# Minibinder design against a Thalassobaculaceae response regulator

The target is a response regulator transcription factor from Thalassobaculaceae, or possibly one domain of it.

Target sequence: MKEHPEKGGAFVIVAEDEHDLLVEVVSYLSDHGMTVRGVSDGPDFWLCFGEREPDIVVLDLGLGTEDGSNIAAAVRQRAPGVGIIMTTARSAVDDRIGGYEAGADIYLVKPVDLGELSAAIRALYRRHAETDASDNTQAPEWELDLLGWHLTGPDKRHISLTRAETQLLDCLTEAPGRPVSRFDIARHMGKSNQLASHRFVDQVVYRLRHKIETELDLEAPLGSAHNQGYFFARSVLRKS

Starting binder: SPIGELFTKKERKEIIKISYEIFKPLNRPLNLEIARLKKLAKENGNDPEILKELEEVKQRSLNLEIAFYDIVKIFR

Modelled complex:
Amino acid sequence: MKEHPEKGGAFVIVAEDEHDLLVEVVSYLSDHGMTVRGVSDGPDFWLCFGEREPDIVVLDLGLGTEDGSNIAAAVRQRAPGVGIIMTTARSAVDDRIGGYEAGADIYLVKPVDLGELSAAIRALYRRHAETDASDNTQAPEWELDLLGWHLTGPDKRHISLTRAETQLLDCLTEAPGRPVSRFDIARHMGKSNQLASHRFVDQVVYRLRHKIETELDLEAPLGSAHNQGYFFARSVLRKS
Amino acid sequence: SPIGELFTKKERKEIIKISYEIFKPLNRPLNLEIARLKKLAKENGNDPEILKELEEVKQRSLNLEIAFYDIVKIFR
């Protein structure tokens, strides 16, 4: 069977030493319009990466005996335009939060939700493509009116936003594709940092996603990254 | 690459294969040492001398990874 890495969509390298998981991830992402190469160790990663630079890499932090953060650092140094997603066990995430900075754009905790992985890849791919290919020549897909409390989709139809929905989108659209924690969102909304405030943020996201999908008949541009929060997954112009 | 163009396709494949066979056994001990030093640092309250050694070994591993990547890129 022959792959065509120059078809549309992102070219992604997935590095994962658990064979069944690797096969599952590669299959899922390929079925969702990506050109995907799976590798199971660092040497095979570099061989594949060197043959054709990917748009996105998905790296297991503990790739067998290898340090995935070192691979991420090398990618950042040699190919700074490549988006980096790290996948990791929960225990390793706690150590990361305690003091280590990896070179990744997004961290996802295993077991990885493949829909959220796909959304993260799309967000990073779009952000990097816009930086490289269309400086200021392409209009953003979405428009957020912070004074009028409106969100306008690519078909020029809009929805009215509540105050909470506007505050949420204000946070998420400052750096599209970058997750914002429920803690930071709640703080932006002027809420306490208690569990009830995190639940409120989740409810706002759910209701806004539903409103967009029902009123605009469009896929909501709201993704989630496990333990990192929510992100805006499309290009957007902010008006204020 | 201009250097890669001095070689046939067969020669380029062989150069990459040889480089891979050298890189893999050189890189593995460094990664094992990185894992050992990470554990040792945690057990000793992140002693600055252990962290310094850890960073030195990480840099050596990083240098090998970059070198192999560069070879593949030249001879692909």

All structures and binding changes here are computed predictions, not measurements.

Mutant 1. E65W replaces a glutamate on the binder's second helix that rests against target W46. The interaction is predicted to lose much of its strength relative to the starting design, which remains the working design. No reliable bound structure emerges, perhaps because a rigid indole is too bulky beside W46.

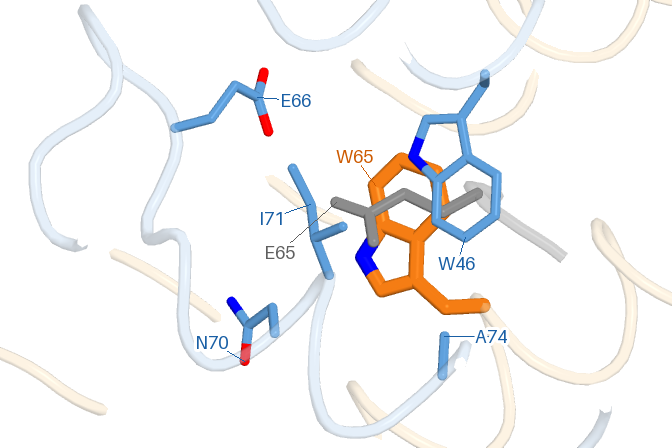
E65W near target W46, N70 and I71, with the old side chain gray, the new one orange and target residues blue. In every panel, a dashed line is a polar contact in that particular model; the text follows the consensus of the predictions, so the two can differ.

Mutant 2. K58M/D70E changes a lysine that grazes target D67, S69 and N70, and an aspartate salt-bridged to target R78. Introducing the pair is expected to lower binding sharply, and both are dropped. The binder cannot be placed with confidence. Losing a positive charge near D67 or lengthening the partner of R78 could be responsible.

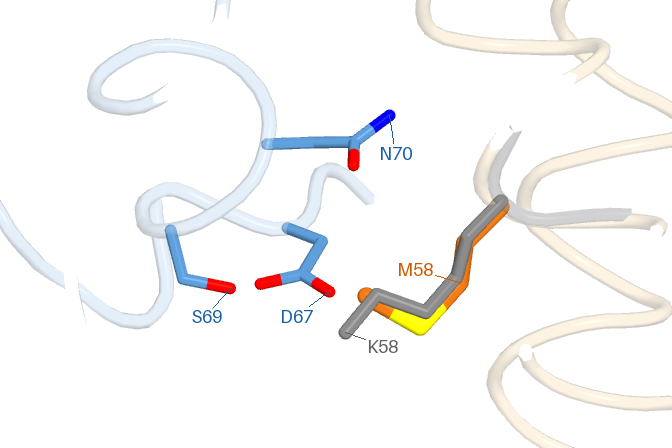
K58M laid onto the earlier design's pose, near target D67, S69 and N70.

Mutant 3. Y20W replaces a first-helix tyrosine that lies against target P43 and hydrogen-bonds to target D44. This looks like a large loss for predicted binding, so the tyrosine stays. No dependable pose is found. Tryptophan may be too wide here, or unable to present its hydrogen-bond donor to D44.

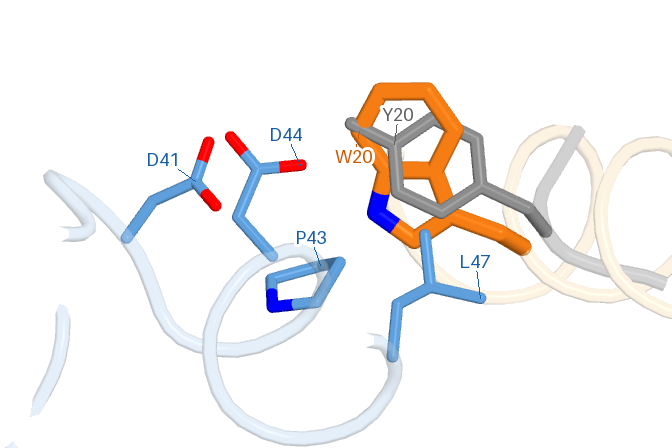
Y20W near target P43, D44 and L47.

Mutant 4. N27Y changes a first-helix asparagine that only brushes target E66. Relative to the working design, predicted binding improves, and the replacement is carried forward. The tyrosine settles onto target G42 and P43. Glycine and proline leave a shallow surface that a flat ring can cover, which probably explains the gain.

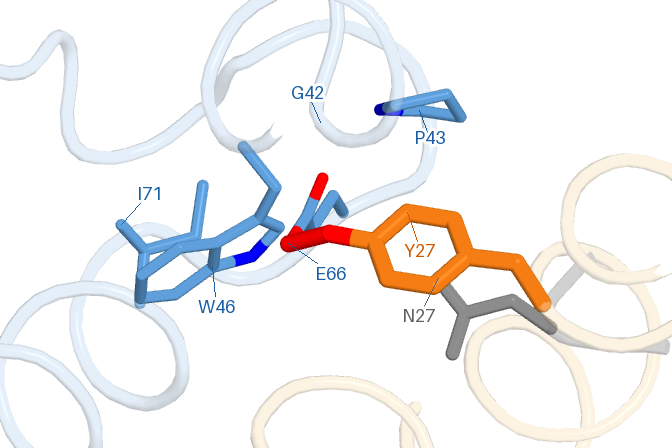
N27Y near target G42, P43 and E66.

Mutant 5. E53K reverses the charge at a second-helix position with no lasting target contact. The modelled interaction keeps about the strength of the working design, and the replacement is not adopted. The lysine finds no steady partner either, so this charge seems too remote to matter.

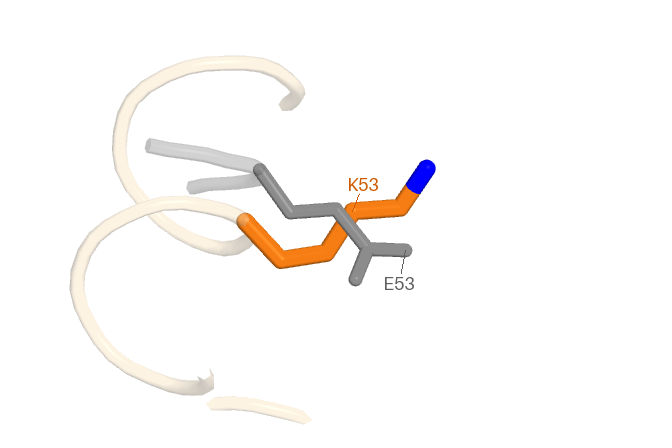
E53K, with no target residue close enough to be drawn.

Mutant 6. L62K replaces a second-helix leucine that sits against target A74. Introducing it is predicted to lower binding greatly, and the working design keeps its leucine. There is no trustworthy complex to inspect. In this background, trading a nonpolar contact for a charge may cost more than the interface can bear.

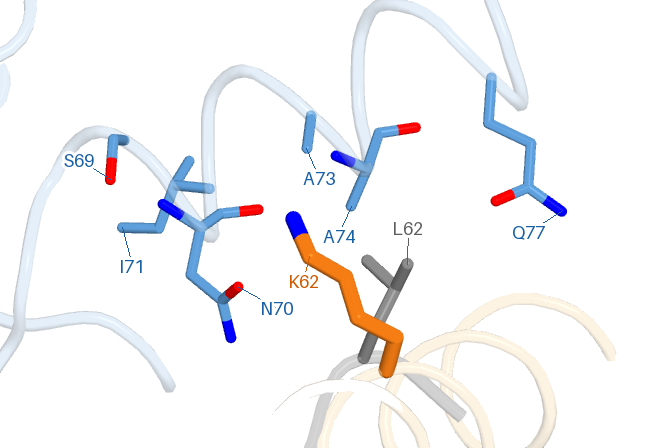
L62K laid onto the earlier design's pose, near target N70, A73 and A74.

Mutant 7. K42D/D70S changes a first-helix lysine that now only skims target D95, and the aspartate paired with target R78. The prediction is a heavy loss for binding, and neither is kept. The binding position becomes uncertain. Serine cannot form the salt bridge, and the new aspartate may repel D95, but these effects cannot be separated.

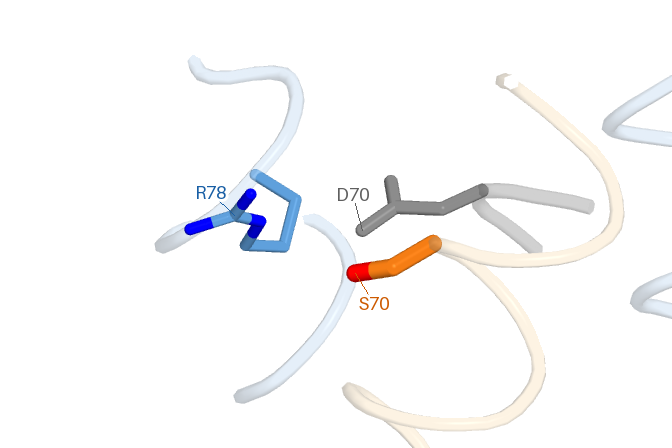
D70S near target R78.

Mutant 8. F68M replaces a second-helix phenylalanine nestled against target W46 and L47. Computed binding deteriorates markedly against the working design, which stands. No convincing pose results. Methionine is also hydrophobic, so this patch may need the breadth and rigidity of a ring.

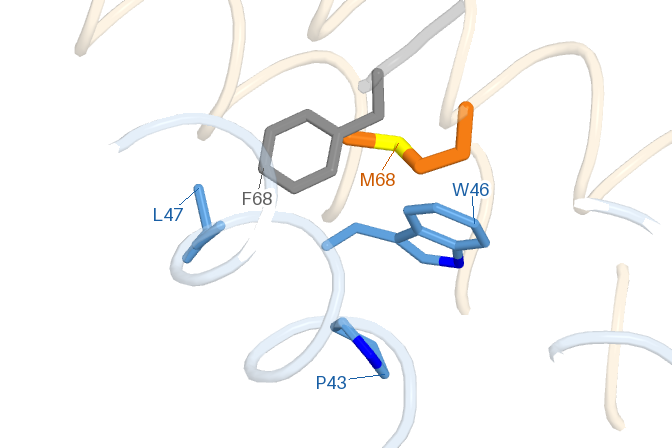
F68M near target P43, W46 and L47.

Mutant 9. L62I/D70G changes the leucine on target A74 and the aspartate bridging to target R78. The interaction is predicted to be far weaker than the working design's, and the pair is discarded. The complex cannot be modelled reliably. Glycine removes the salt bridge and tends to loosen helices, while isoleucine branches closer to the backbone; either could contribute.

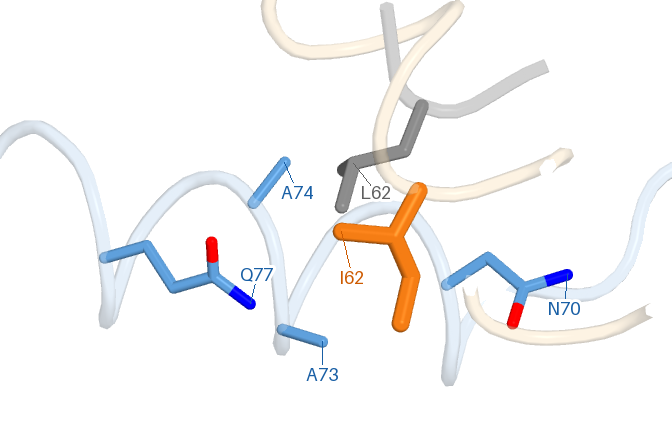
L62I near target A73, A74 and Q77.

Mutant 10. L62V shortens that same leucine against target A74, with no other change. Introducing valine is expected to lower binding steeply, so it is set aside. Again there is no firm pose. A short, beta-branched side chain may fall short of the target, and it also suits a helix less well.

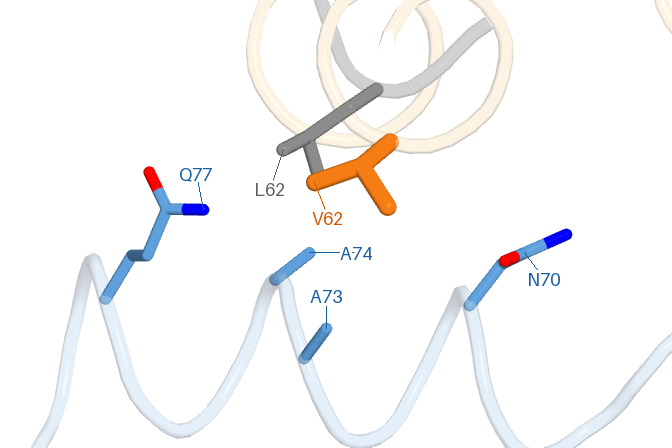
L62V near target A73, A74 and Q77.

Mutant 11. E65M replaces the glutamate that, in the working design, leans on target W46 and hydrogen-bonds to both W46 and target N70. This is a large gain for predicted binding, and it joins the working design. Methionine fits against target W46, N70 and I71. Binder S61 loses its hydrogen bond to N70, while binder K58 now touches that residue and makes a backbone hydrogen bond with it. The site seems to prefer a slim, flexible hydrophobe to either a partly buried charge or the bulky tryptophan of mutant 1.

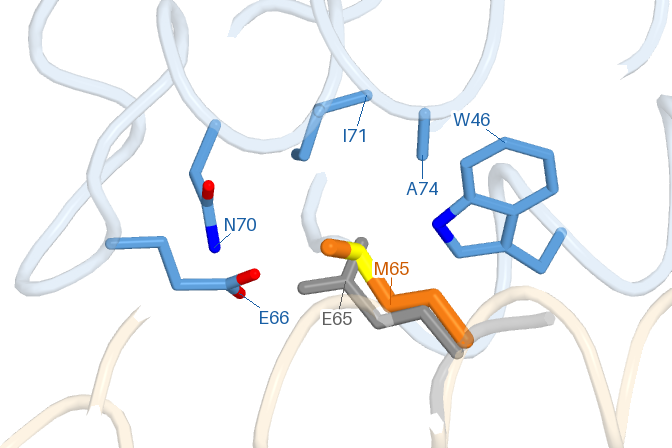
E65M near target W46, N70 and I71.

Mutant 12. P25E/L62K changes a first-helix proline with no steady target contact, and the leucine that now touches target A73 and A74. Relative to the working design, predicted binding improves, and both replacements are carried forward. Binder E25 stays clear of the target, while K62 keeps both alanine contacts, presumably through its hydrocarbon stem. Binder F23 gains contact with target W46, and binder K73 comes near the like-charged target R78.

The contacts do not explain the contrast with mutant 6. Removing proline may steady the helix, or M65 may make the lysine tolerable, but neither replacement can be credited alone.

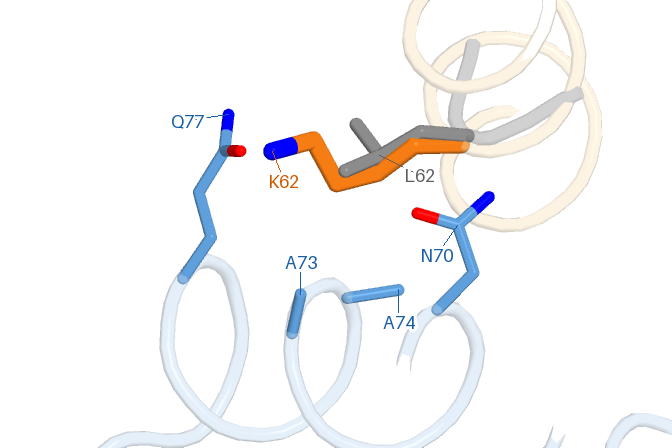
L62K near target A73, A74 and Q77.

Mutant 13. D70E/V72L lengthens the aspartate paired with target R78 and a second-helix valine lying against target L47, G50 and E51. The modelled interaction loses a great deal of strength, and the working design is unchanged. No credible pose remains. Leucine may crowd the close approach to G50, or glutamate may misalign the salt bridge.

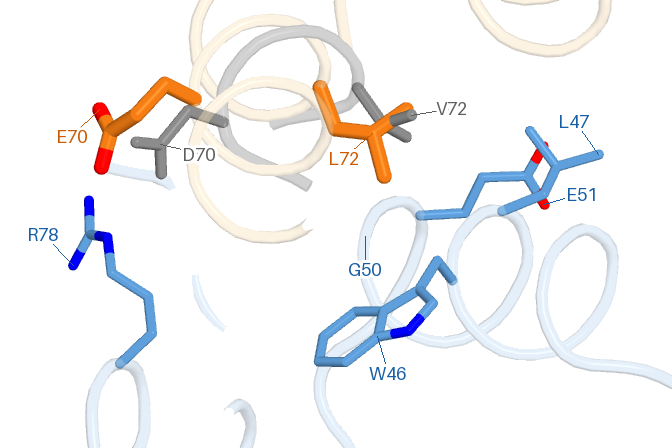
D70E/V72L laid onto the earlier design's pose, near target L47, G50, E51 and R78.

Mutant 14. Y20Q replaces the tyrosine that now contacts target P43 and L47 and hydrogen-bonds to target D44. Introducing glutamine is predicted to leave binding about intact, and the working design retains tyrosine. Glutamine preserves the D44 bond and the L47 contact, and adds a hydrogen bond to the P43 backbone. Binder K73 also no longer sits close to target R78. Taken with mutant 3, this suggests that a well-placed donor matters more here than a ring.

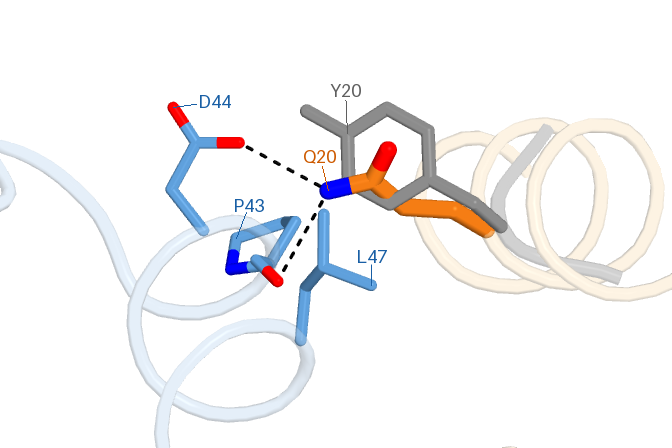
Y20Q near target P43, D44 and L47.

Mutant 15. Y27N restores the original asparagine in place of a tyrosine that covers target G42, P43 and E66 and hydrogen-bonds to E66. This is a large loss for predicted binding, so tyrosine stays. The mutant has no reliable pose, probably because asparagine is too short to span that surface, in agreement with mutant 4.

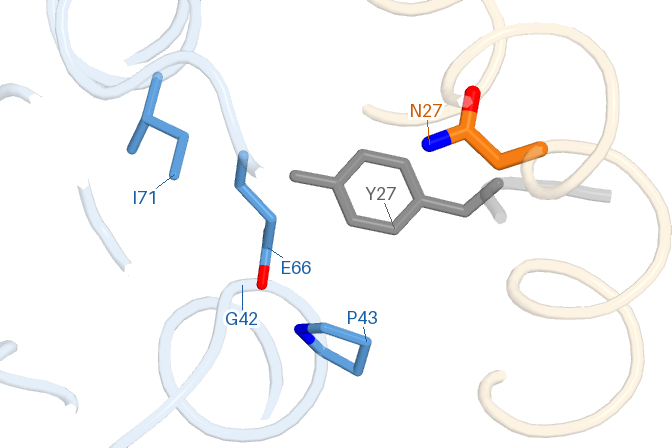
Y27N laid onto the earlier design's pose, near target G42, P43 and E66.

The best design overall is mutant 12, carrying P25E/N27Y/L62K/E65M. It has a confidently modelled interface and is predicted to bind far better than the starting binder.

Final binder: SPIGELFTKKERKEIIKISYEIFKELYRPLNLEIARLKKLAKENGNDPEILKELEEVKQRSKNLMIAFYDIVKIFR

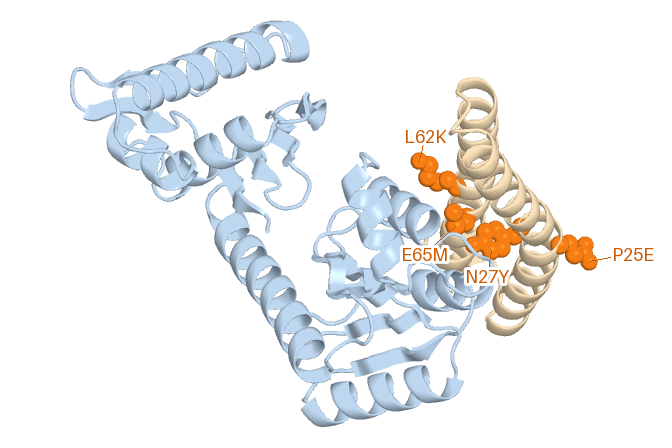
The final complex, with the target pale blue, the binder pale orange and side chains that differ from the start as orange spheres.

The predictions favor a binder that covers the target's nonpolar patch around P43, W46 and L47. That means tyrosine at binder position 27 over target G42 and P43, a flexible hydrophobe such as methionine at 65 between target W46 and I71, and phenylalanine at 68. Position 20 suits a donor for target D44, either tyrosine or glutamine. Position 62 appears to need enough reach for target A73 and A74, with lysine favored only in the presence of binder E25 and M65.

At the edges, the final model pairs binder K38 and K58 with target D67, and binder D70 with target R78. Every mutant that changes D70 fares much worse, though each also carries another replacement. Binder Y69 contacts target W46, F49, G50 and R78, but is untested. The predictions argue against tryptophan at 20 or 65, asparagine at 27, valine at 62 and methionine at 68.